The starting design is a 90-residue minibinder that lays its second and third helices across a loop-rich face of an SMI1/KNR4 family protein from Enterobacterales. All structures and binding outcomes here are computed, not measured.

Target sequence: MKLDLNKMIIQLKTLMINSAYQIEPPVKKEFFDSILNKSVHSTPSLILNQIAREFYFLLIKQPDYGDFLKHMDGFEYNGLRLFSISNPEPAIKNIFLINEYYRNNDIYRDPVLQERLVIGEDGMSLFTYDAKKDLFEIRDSAASESVYGEFDNFTQLLAEMIASIK

Starting binder: MTVKELKEFIQNGARKIINSKSAEQALERARATYEILKIYYKKNGGDQVLSQIGDKAGSILSTAIRILRFDLTERNKEIAINLVKQLLYI

In silico complex, binder last:
Amino acid sequence: MKLDLNKMIIQLKTLMINSAYQIEPPVKKEFFDSILNKSVHSTPSLILNQIAREFYFLLIKQPDYGDFLKHMDGFEYNGLRLFSISNPEPAIKNIFLINEYYRNNDIYRDPVLQERLVIGEDGMSLFTYDAKKDLFEIRDSAASESVYGEFDNFTQLLAEMIASIK
Amino acid sequence: MTVKELKEFIQNGARKIINSKSAEQALERARATYEILKIYYKKNGGDQVLSQIGDKAGSILSTAIRILRFDLTERNKEIAINLVKQLLYI
């Protein structure tokens, strides 16, 4: 069966509307342009710089991820969450804030998450992007070294995420 | 599975964790509860209410497990138990 990102987005929006979940507006072109066209200037935070470089790589290597965000900036449905990239609203977690939290946590430092971008989650899973391998993964939330799946592109990951909520 | 059954399972698991005598016992009890909850969470994926309960419980349990796995100290036992107490009111 051929995976079709646009068809999956329609299916997901239908599920969300039928359950009265809010559909986030798409990421604005200006926001994408600001990330993709800016010269990188170091911030004081090394962690934030690392996250920003991995996110930039994600956008250029994984066009389906960017294409999804042009339809809605993250989502939540029945505990399944894809993080927003530009929305500061508390209802949808922001990818930069969440990854800063995971990488800068003094109470429990998870070495797996120091080198992966967490792009979403549910109560049992973390959805991650490994910029070194250009690979999406589903990992156990309690034991992140446990990998349940690996996916070459975002559409494949999204298909598995949507299958889990049906 | 009913909402009542899922909540009772979670609350019973929480009480066992809270009453642990050591960080090691707390970890083993939290892992046991989490593994069964994963089975329920997968089966309940189509039910909005059961999924939301499972998501909240799974998030708290996985966080507690990560804290305990990092270091089996009395301090981390206390932190994990304080998180797990939220499950008594799920």
């Amino acid at each position: 069966m051929k995976l079709d990102l646009n068809k999956m987005i329609i299916q997901l929006k239908t599920l969300m509307i039928n359950s009265a979940y809010q559909i986030e507006p798409p990421v604005k072109k200006e926001f994408f342009d600001s990330i993709l066209n800016k010269s990188v200037h170091s911030t004081p935070s090394l962690i934030l710089n690392q996250i920003a470089r991995e996110f930039y790589f994600l956008l250029i290597k994984q066009p389906d991820y960017g294409d999804f965000l042009k339809h809605m900036d993250g989502f939540e449905y029945n505990g399944l969450r894809l993080f927003s990239i530009s929305n500061p609203e508390p209802a949808i977690k922001n990818i930069f804030l969440i990854n800063e939290y995971y990488r800068n946590n003094d109470i429990y430092r998870d070495p797996v998450l120091q080198e992966r971008l967490v792009i979403g989650e549910d109560g049992m899973s973390l959805f991650t992007y490994d910029a070194k391998k250009d690979l999406f993964e589903i990992r156990d939330s309690a034991a992140s070294e446990s990998v349940y799946g690996e996916f070459d592109n975002f559409t494949q990951l999204l298909a598995e995420m949507i299958a889990s909520i049906k | 599975m009913t909402v009542k059954e899922l909540k009772e399972f979670i609350q019973n698991g929480a009480r066992k964790i809270i009453n642990s005598k050591s960080a090691e016992q707390a970890l083993e009890r939290a892992r046991a509860t989490y593994e069964i909850l994963k089975i329920y969470y997968k089966k309940n994926g189509g039910d909005q209410v059961l999924s939301q309960i499972g998501d909240k419980a799974g998030s708290i349990l996985s966080t507690a497990i990560r804290i305990l796995r990092f270091d089996l100290t009395e301090r981390n036992k206390e932190i994990a138990i304080n998180l797990v107490k939220q499950l008594l009111y799920i």

Binder helix 2 gathers around target Met124 and Asp140, while helix 3 runs from target Tyr21 and Asn78, past Ala142, to Ile107 and Tyr108. Each variant mutates the parent, meaning the best binder so far.

The first variant changes Tyr41 to His and Arg69 to Gln. In helix 2, Tyr41 rests on target Asp122 and Met124 and hydrogen-bonds to the Gly123 backbone; in helix 3, Arg69 contacts target Ala142, Ala143 and Glu145. Predicted affinity falls. His keeps only the Met124 packing and Gln only the Ala142 backbone bond, so the lost Gly123 bond or Glu145 salt bridge could be responsible.

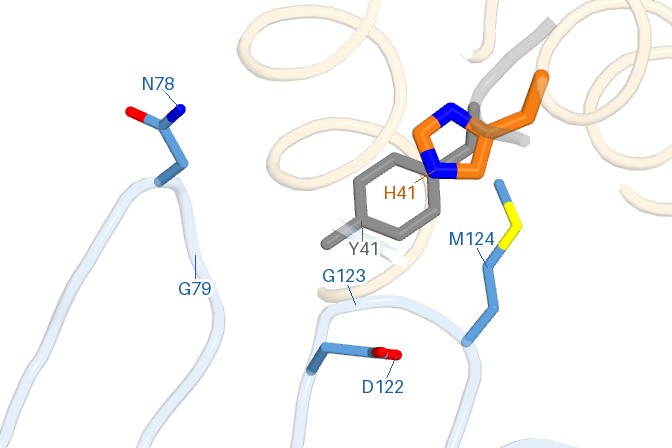
Tyr41 to His near target Asp122, Gly123 and Met124, with the old side chain gray, the new one orange and target residues blue. Here and below, any dashes link polar atoms that lie close in one sampled model; the discussion ignores those that don't recur across predictions.

Ser51 to Asn comes with Phe70 to Leu, toward opposite ends of helix 3. The serine lies against target Asn78, the ring against target Ile107 and Tyr108. This variant is predicted to bind worse. Asn only grazes its neighbor and Leu misses target Ile107, suggesting looser packing at both ends.

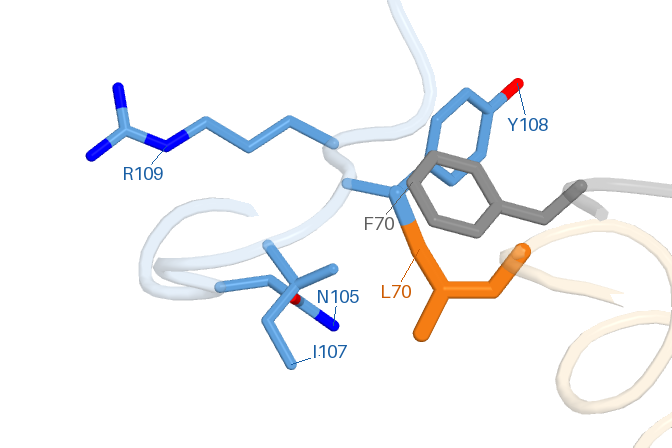
Phe70 to Leu beside target Ile107 and Tyr108.

Tyr34 to Arg replaces a helix 2 residue that covers target Met124, Asp140 and Ala142, hydrogen-bonding to the first two. Predicted affinity rises, and this becomes the parent. Arg preserves the bond to the target Met124 backbone and forms a salt bridge with Asp140, a charge pairing that plausibly helps in this background.

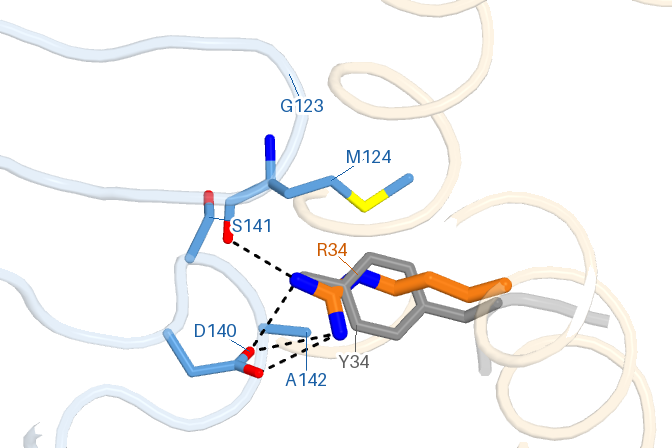
Tyr34 to Arg with target Met124, Asp140 and Ala142.

Next come Arg66 to Lys and Phe70 to Tyr, both in helix 3. Arg66 hydrogen-bonds to target Ser141 and touches Ala142, while Phe70 now spans target Ile107 through Arg109. The pair is predicted to bind better and is carried forward. Lys retains the backbone bond to target Ser141 and adds packing against Tyr108; Tyr keeps the old ring's partners. A closer fit may help, but neither mutation can be credited alone.

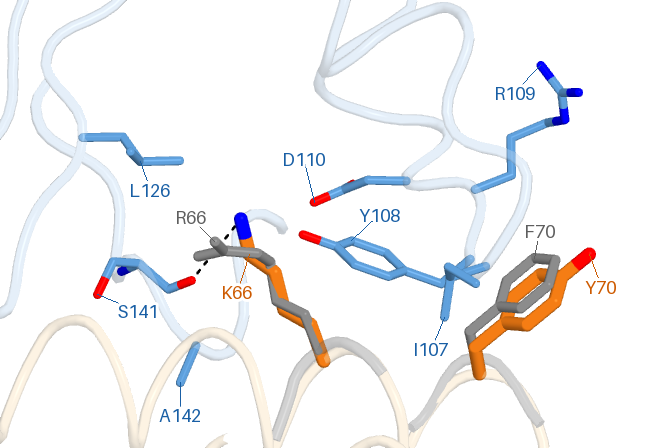
Arg66 to Lys and Phe70 to Tyr among target Ile107, Tyr108, Arg109 and Ser141.

Gly45 to Lys is paired with Ser59 to Gln. Both old residues bond through their backbones: Gly45, in the loop between the helices, to target Asn78, and Ser59, in helix 3, to target Gly123. Predicted affinity rises, so both join the parent. Lys keeps its backbone bond and adds a salt bridge to target Asp122 and packing against Ile165. Gln switches to bonding with target Arg81 and Lys93. The longer reach of either side chain could explain the gain.

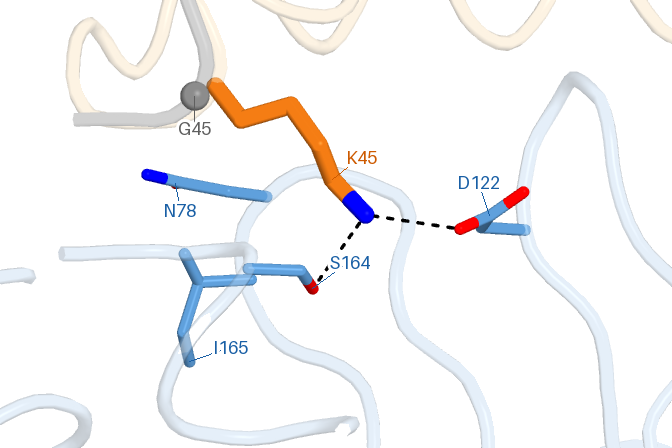
Gly45 to Lys near target Asn78, Asp122 and Ile165.

Ile65 to Phe enlarges a helix 3 side chain resting on target Ala142. The result is predicted to bind worse. The ring finds no new partner, and the binder loses some packing against target Ser141, Arg109 and Ile107, perhaps because the bulk displaces its neighbors.

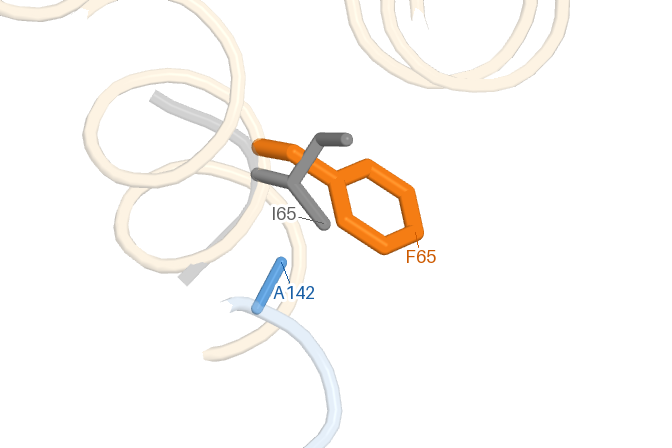
Ile65 to Phe opposite target Ala142.

Arg34 to Lys alters the residue that pairs with target Asp140 and now hydrogen-bonds to Ser141 as well as the Met124 backbone. Predicted affinity falls. Lys maintains the salt bridge and packing but neither hydrogen bond. Charge alone appears insufficient, since one amino group cannot span as many partners as a guanidinium.

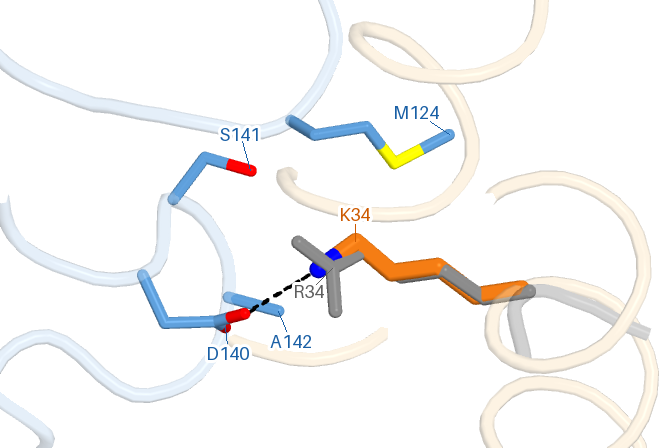
Arg34 to Lys with target Met124, Asp140 and Ser141.

Another variant combines Gln59 to Asn with Tyr70 to Pro. Gln59 bonds to target Arg81 and Lys93, and Tyr70 covers target Ile107 through Arg109. It is predicted to bind worse. The shorter amide hardly reaches the target, and proline, which can also disturb a helix, makes no lasting contact. Either loss might account for it.

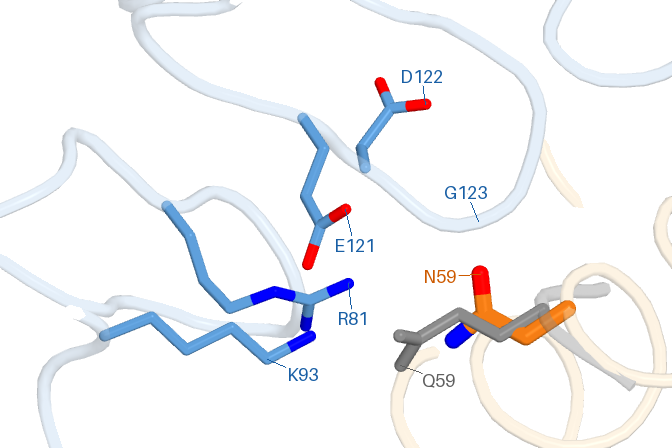
Gln59 to Asn near target Arg81 and Lys93.

Asp55 to Asn and Lys66 to His change two charged helix 3 residues, which form salt bridges with target Arg81 and Asp110, respectively, in this parent. Predicted affinity falls sharply. Their bonds to the target backbone survive, but both bridges vanish, as does the bond from binder Gln59 to target Lys93. Lost charge pairing is a likely cause.

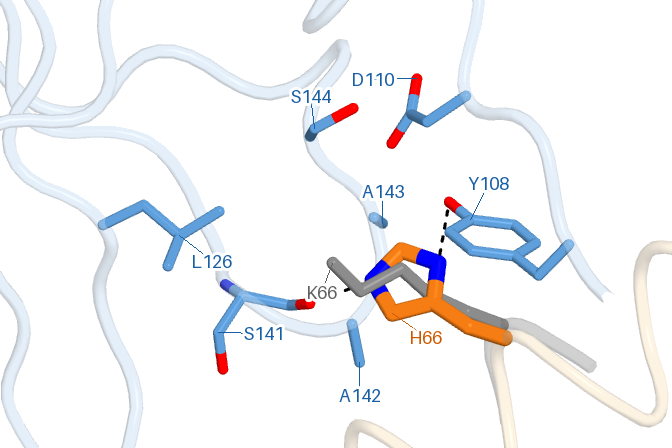
Lys66 to His with target Tyr108, Asp110 and Ser141.

Lys66 to Met, on its own, replaces the residue that engages target Asp110 and Ser141 and leans on Tyr108 and Ala142. Predicted affinity is essentially unchanged, and the parent stays. Met packs against target Tyr108, Asp110 and Ala142 without polar bonds. This charge therefore seems dispensable, which points to Asn55, or a poor fit of histidine, in the previous variant.

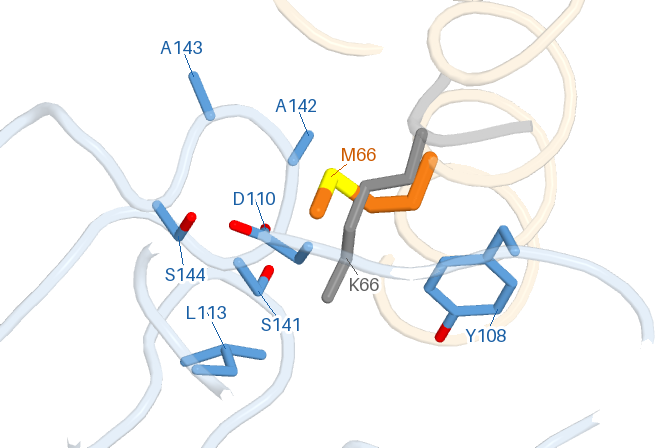
Lys66 to Met beside target Tyr108, Asp110 and Ala142.

Arg34 to Tyr is combined with Lys45 to Arg. Arg34 bonds to target Met124, Asp140 and Ser141, and Lys45 contacts target Asn78, Asp122 and Ile165. The variant is predicted to bind about as well as the parent and is not kept. Tyr trades the salt bridge for a hydrogen bond and loses target Ser141. Arg preserves the lysine's contacts and adds a bond to the target Asn78 backbone. The effects may offset each other, or both may be small.

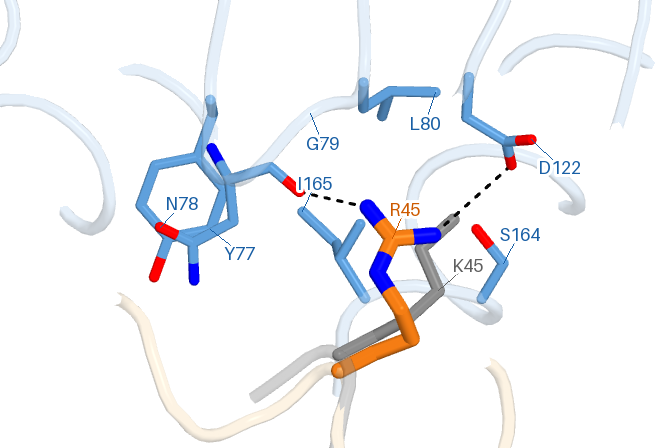
Lys45 to Arg near target Asn78, Asp122 and Ile165.

Lys38 to Pro accompanies Gln52 to His. Lys38 lies on target Met124 and pairs with Asp140, while Gln52 hydrogen-bonds to target Tyr21. This pair is predicted to bind far worse. Both polar contacts disappear, and binder Leu37 and Tyr41 lose contacts too, as might happen if proline distorts helix 2.

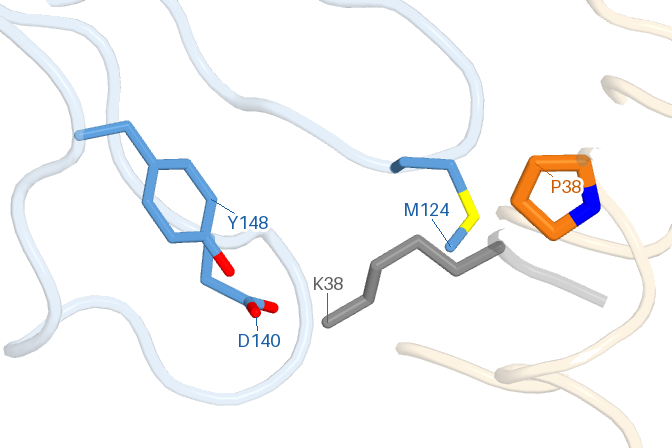
Lys38 to Pro with target Met124, Asp140 and Tyr148.

Gly46 to Asn and Asp47 to Gln affect loop residues that only brush target Asn78 and, for Gly46, Ile165. Predicted affinity holds level, leaving the parent in place. Both replacements remain at the fringe, probably too loosely engaged to matter.

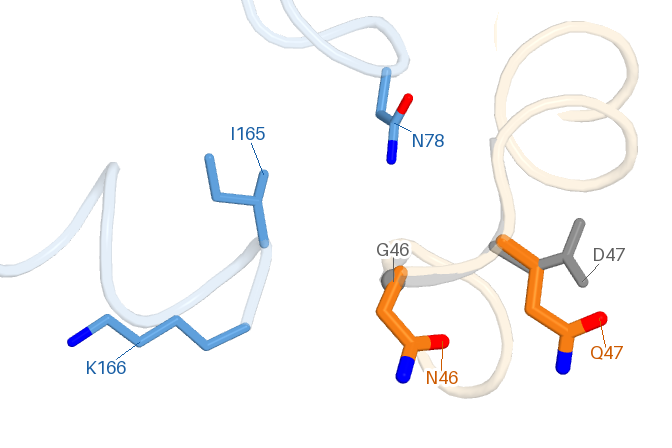
Gly46 to Asn and Asp47 to Gln near target Asn78, Ile165 and Lys166.

Arg34 to Tyr returns with Gly46 to Lys, changing the arginine paired with target Asp140 and the glycine skimming target Asn78 and Ile165. There is little change in predicted binding, and neither is adopted. Tyr again bonds to target Met124 and Asp140, while Lys reaches the target Lys166 backbone. With two different companions giving the same result, arginine's advantage at position 34 may depend on the background.

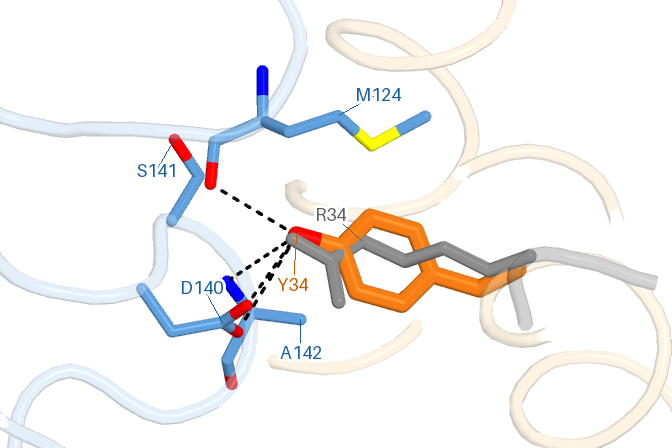
Arg34 to Tyr beside target Met124, Asp140 and Ala142.

Ser51 to Glu and Ile67 to Lys put charges where helix 3 touches target Asn78 and target Ile107 and Tyr108, respectively. Predicted affinity falls steeply. Glu gains a hydrogen bond to target Asn78, but binder Lys45 loses its links to that residue and to target Asp122. Lys67 also gives up target Tyr108. A disturbed loop or a charge on a nonpolar patch could each be costly.

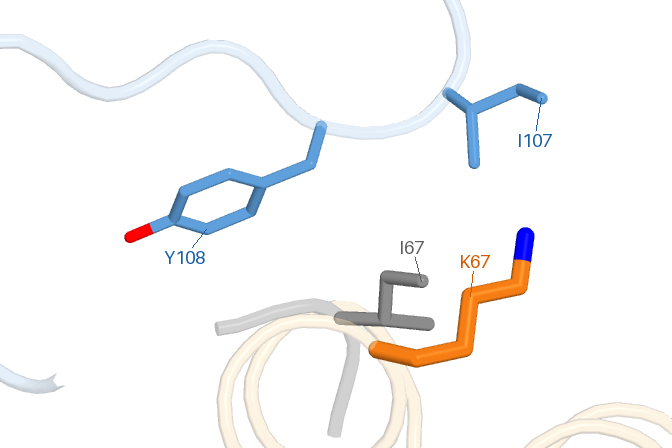
Ile67 to Lys against target Ile107 and Tyr108.

Leu37 to Thr comes with Ser62 to Glu. In helix 2, Leu37 touches target Met124; in helix 3, Ser62 sits against target Ser141 and Ala142, bonding to the former. The variant is predicted to bind much worse. Both replacements keep those partners, so their own contacts do not explain it. Lost contacts elsewhere with target Tyr21, Lys93 and Ala142 hint at a shifted fit.

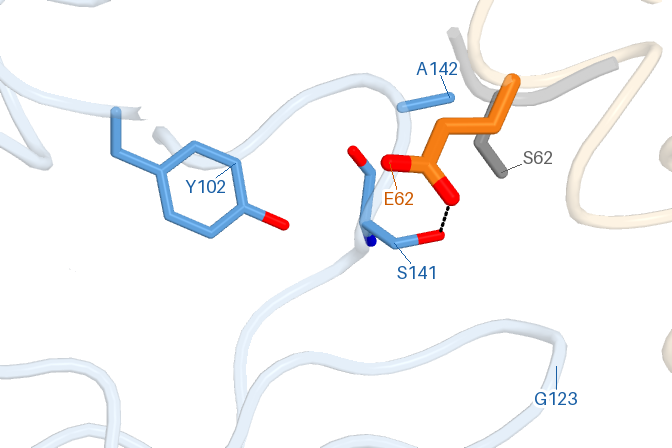
Ser62 to Glu near target Ser141 and Ala142.

Tyr41 to Lys swaps the ring that lies across target Asp122, Gly123 and Met124 and bonds to the Gly123 backbone. Predicted affinity falls. Lys makes only a salt bridge with target Asp122, while binder Lys45 loses its own bridge there. The variant apparently gives up ring packing merely to relocate a charge pair.

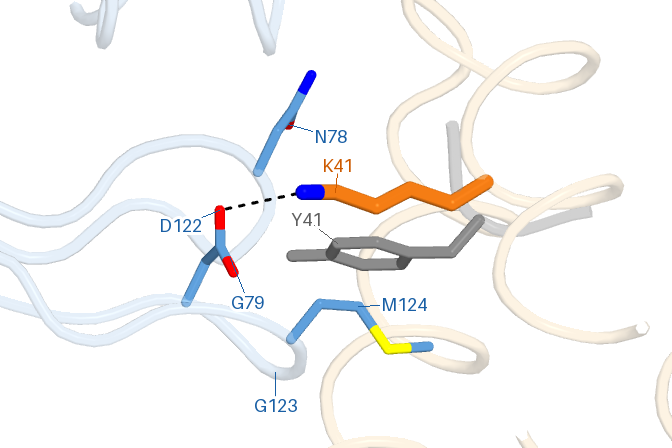
Tyr41 to Lys with target Asp122, Gly123 and Met124.

The best design overall carries Tyr34 to Arg, Gly45 to Lys, Ser59 to Gln, Arg66 to Lys and Phe70 to Tyr. It is predicted to bind far better than the start, with a confidently modelled interface.

Final binder: MTVKELKEFIQNGARKIINSKSAEQALERARATREILKIYYKKNKGDQVLSQIGDKAGQILSTAIKILRYDLTERNKEIAINLVKQLLYI

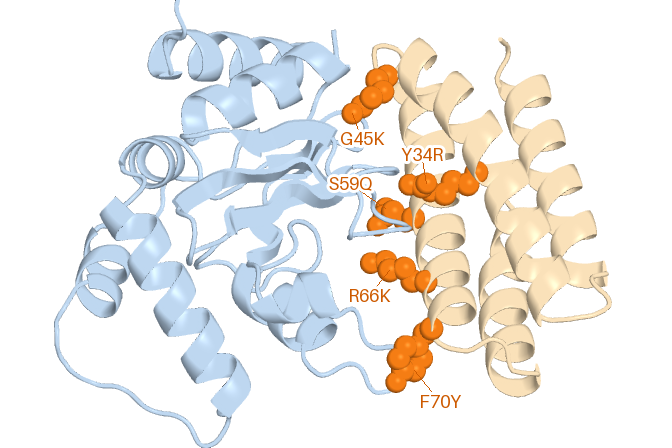
The final complex, with the target pale blue, the binder pale orange and side chains that differ from the start as orange spheres.

Around target Asp122, Met124 and Asp140, the predictions favor a binder that combines positive charge with packing and backbone hydrogen bonds. That means Arg at 34 (Tyr can also serve, Lys less well), Tyr at 41 and Lys or Arg at 45. Along helix 3, they favor Asp55 and Gln59 facing target Arg81, Arg69 facing target Glu145, and Ile67 plus an aromatic at 70 over target Ile107 and Tyr108. Binder position 66 accepts a long, flexible Lys or Met.

They disfavor extra bulk at binder position 65. On the less certain evidence of paired mutations, they also argue against proline in the contact helices, Glu in place of Ser51 or Ser62, and shorter side chains at 37, 59 or 70.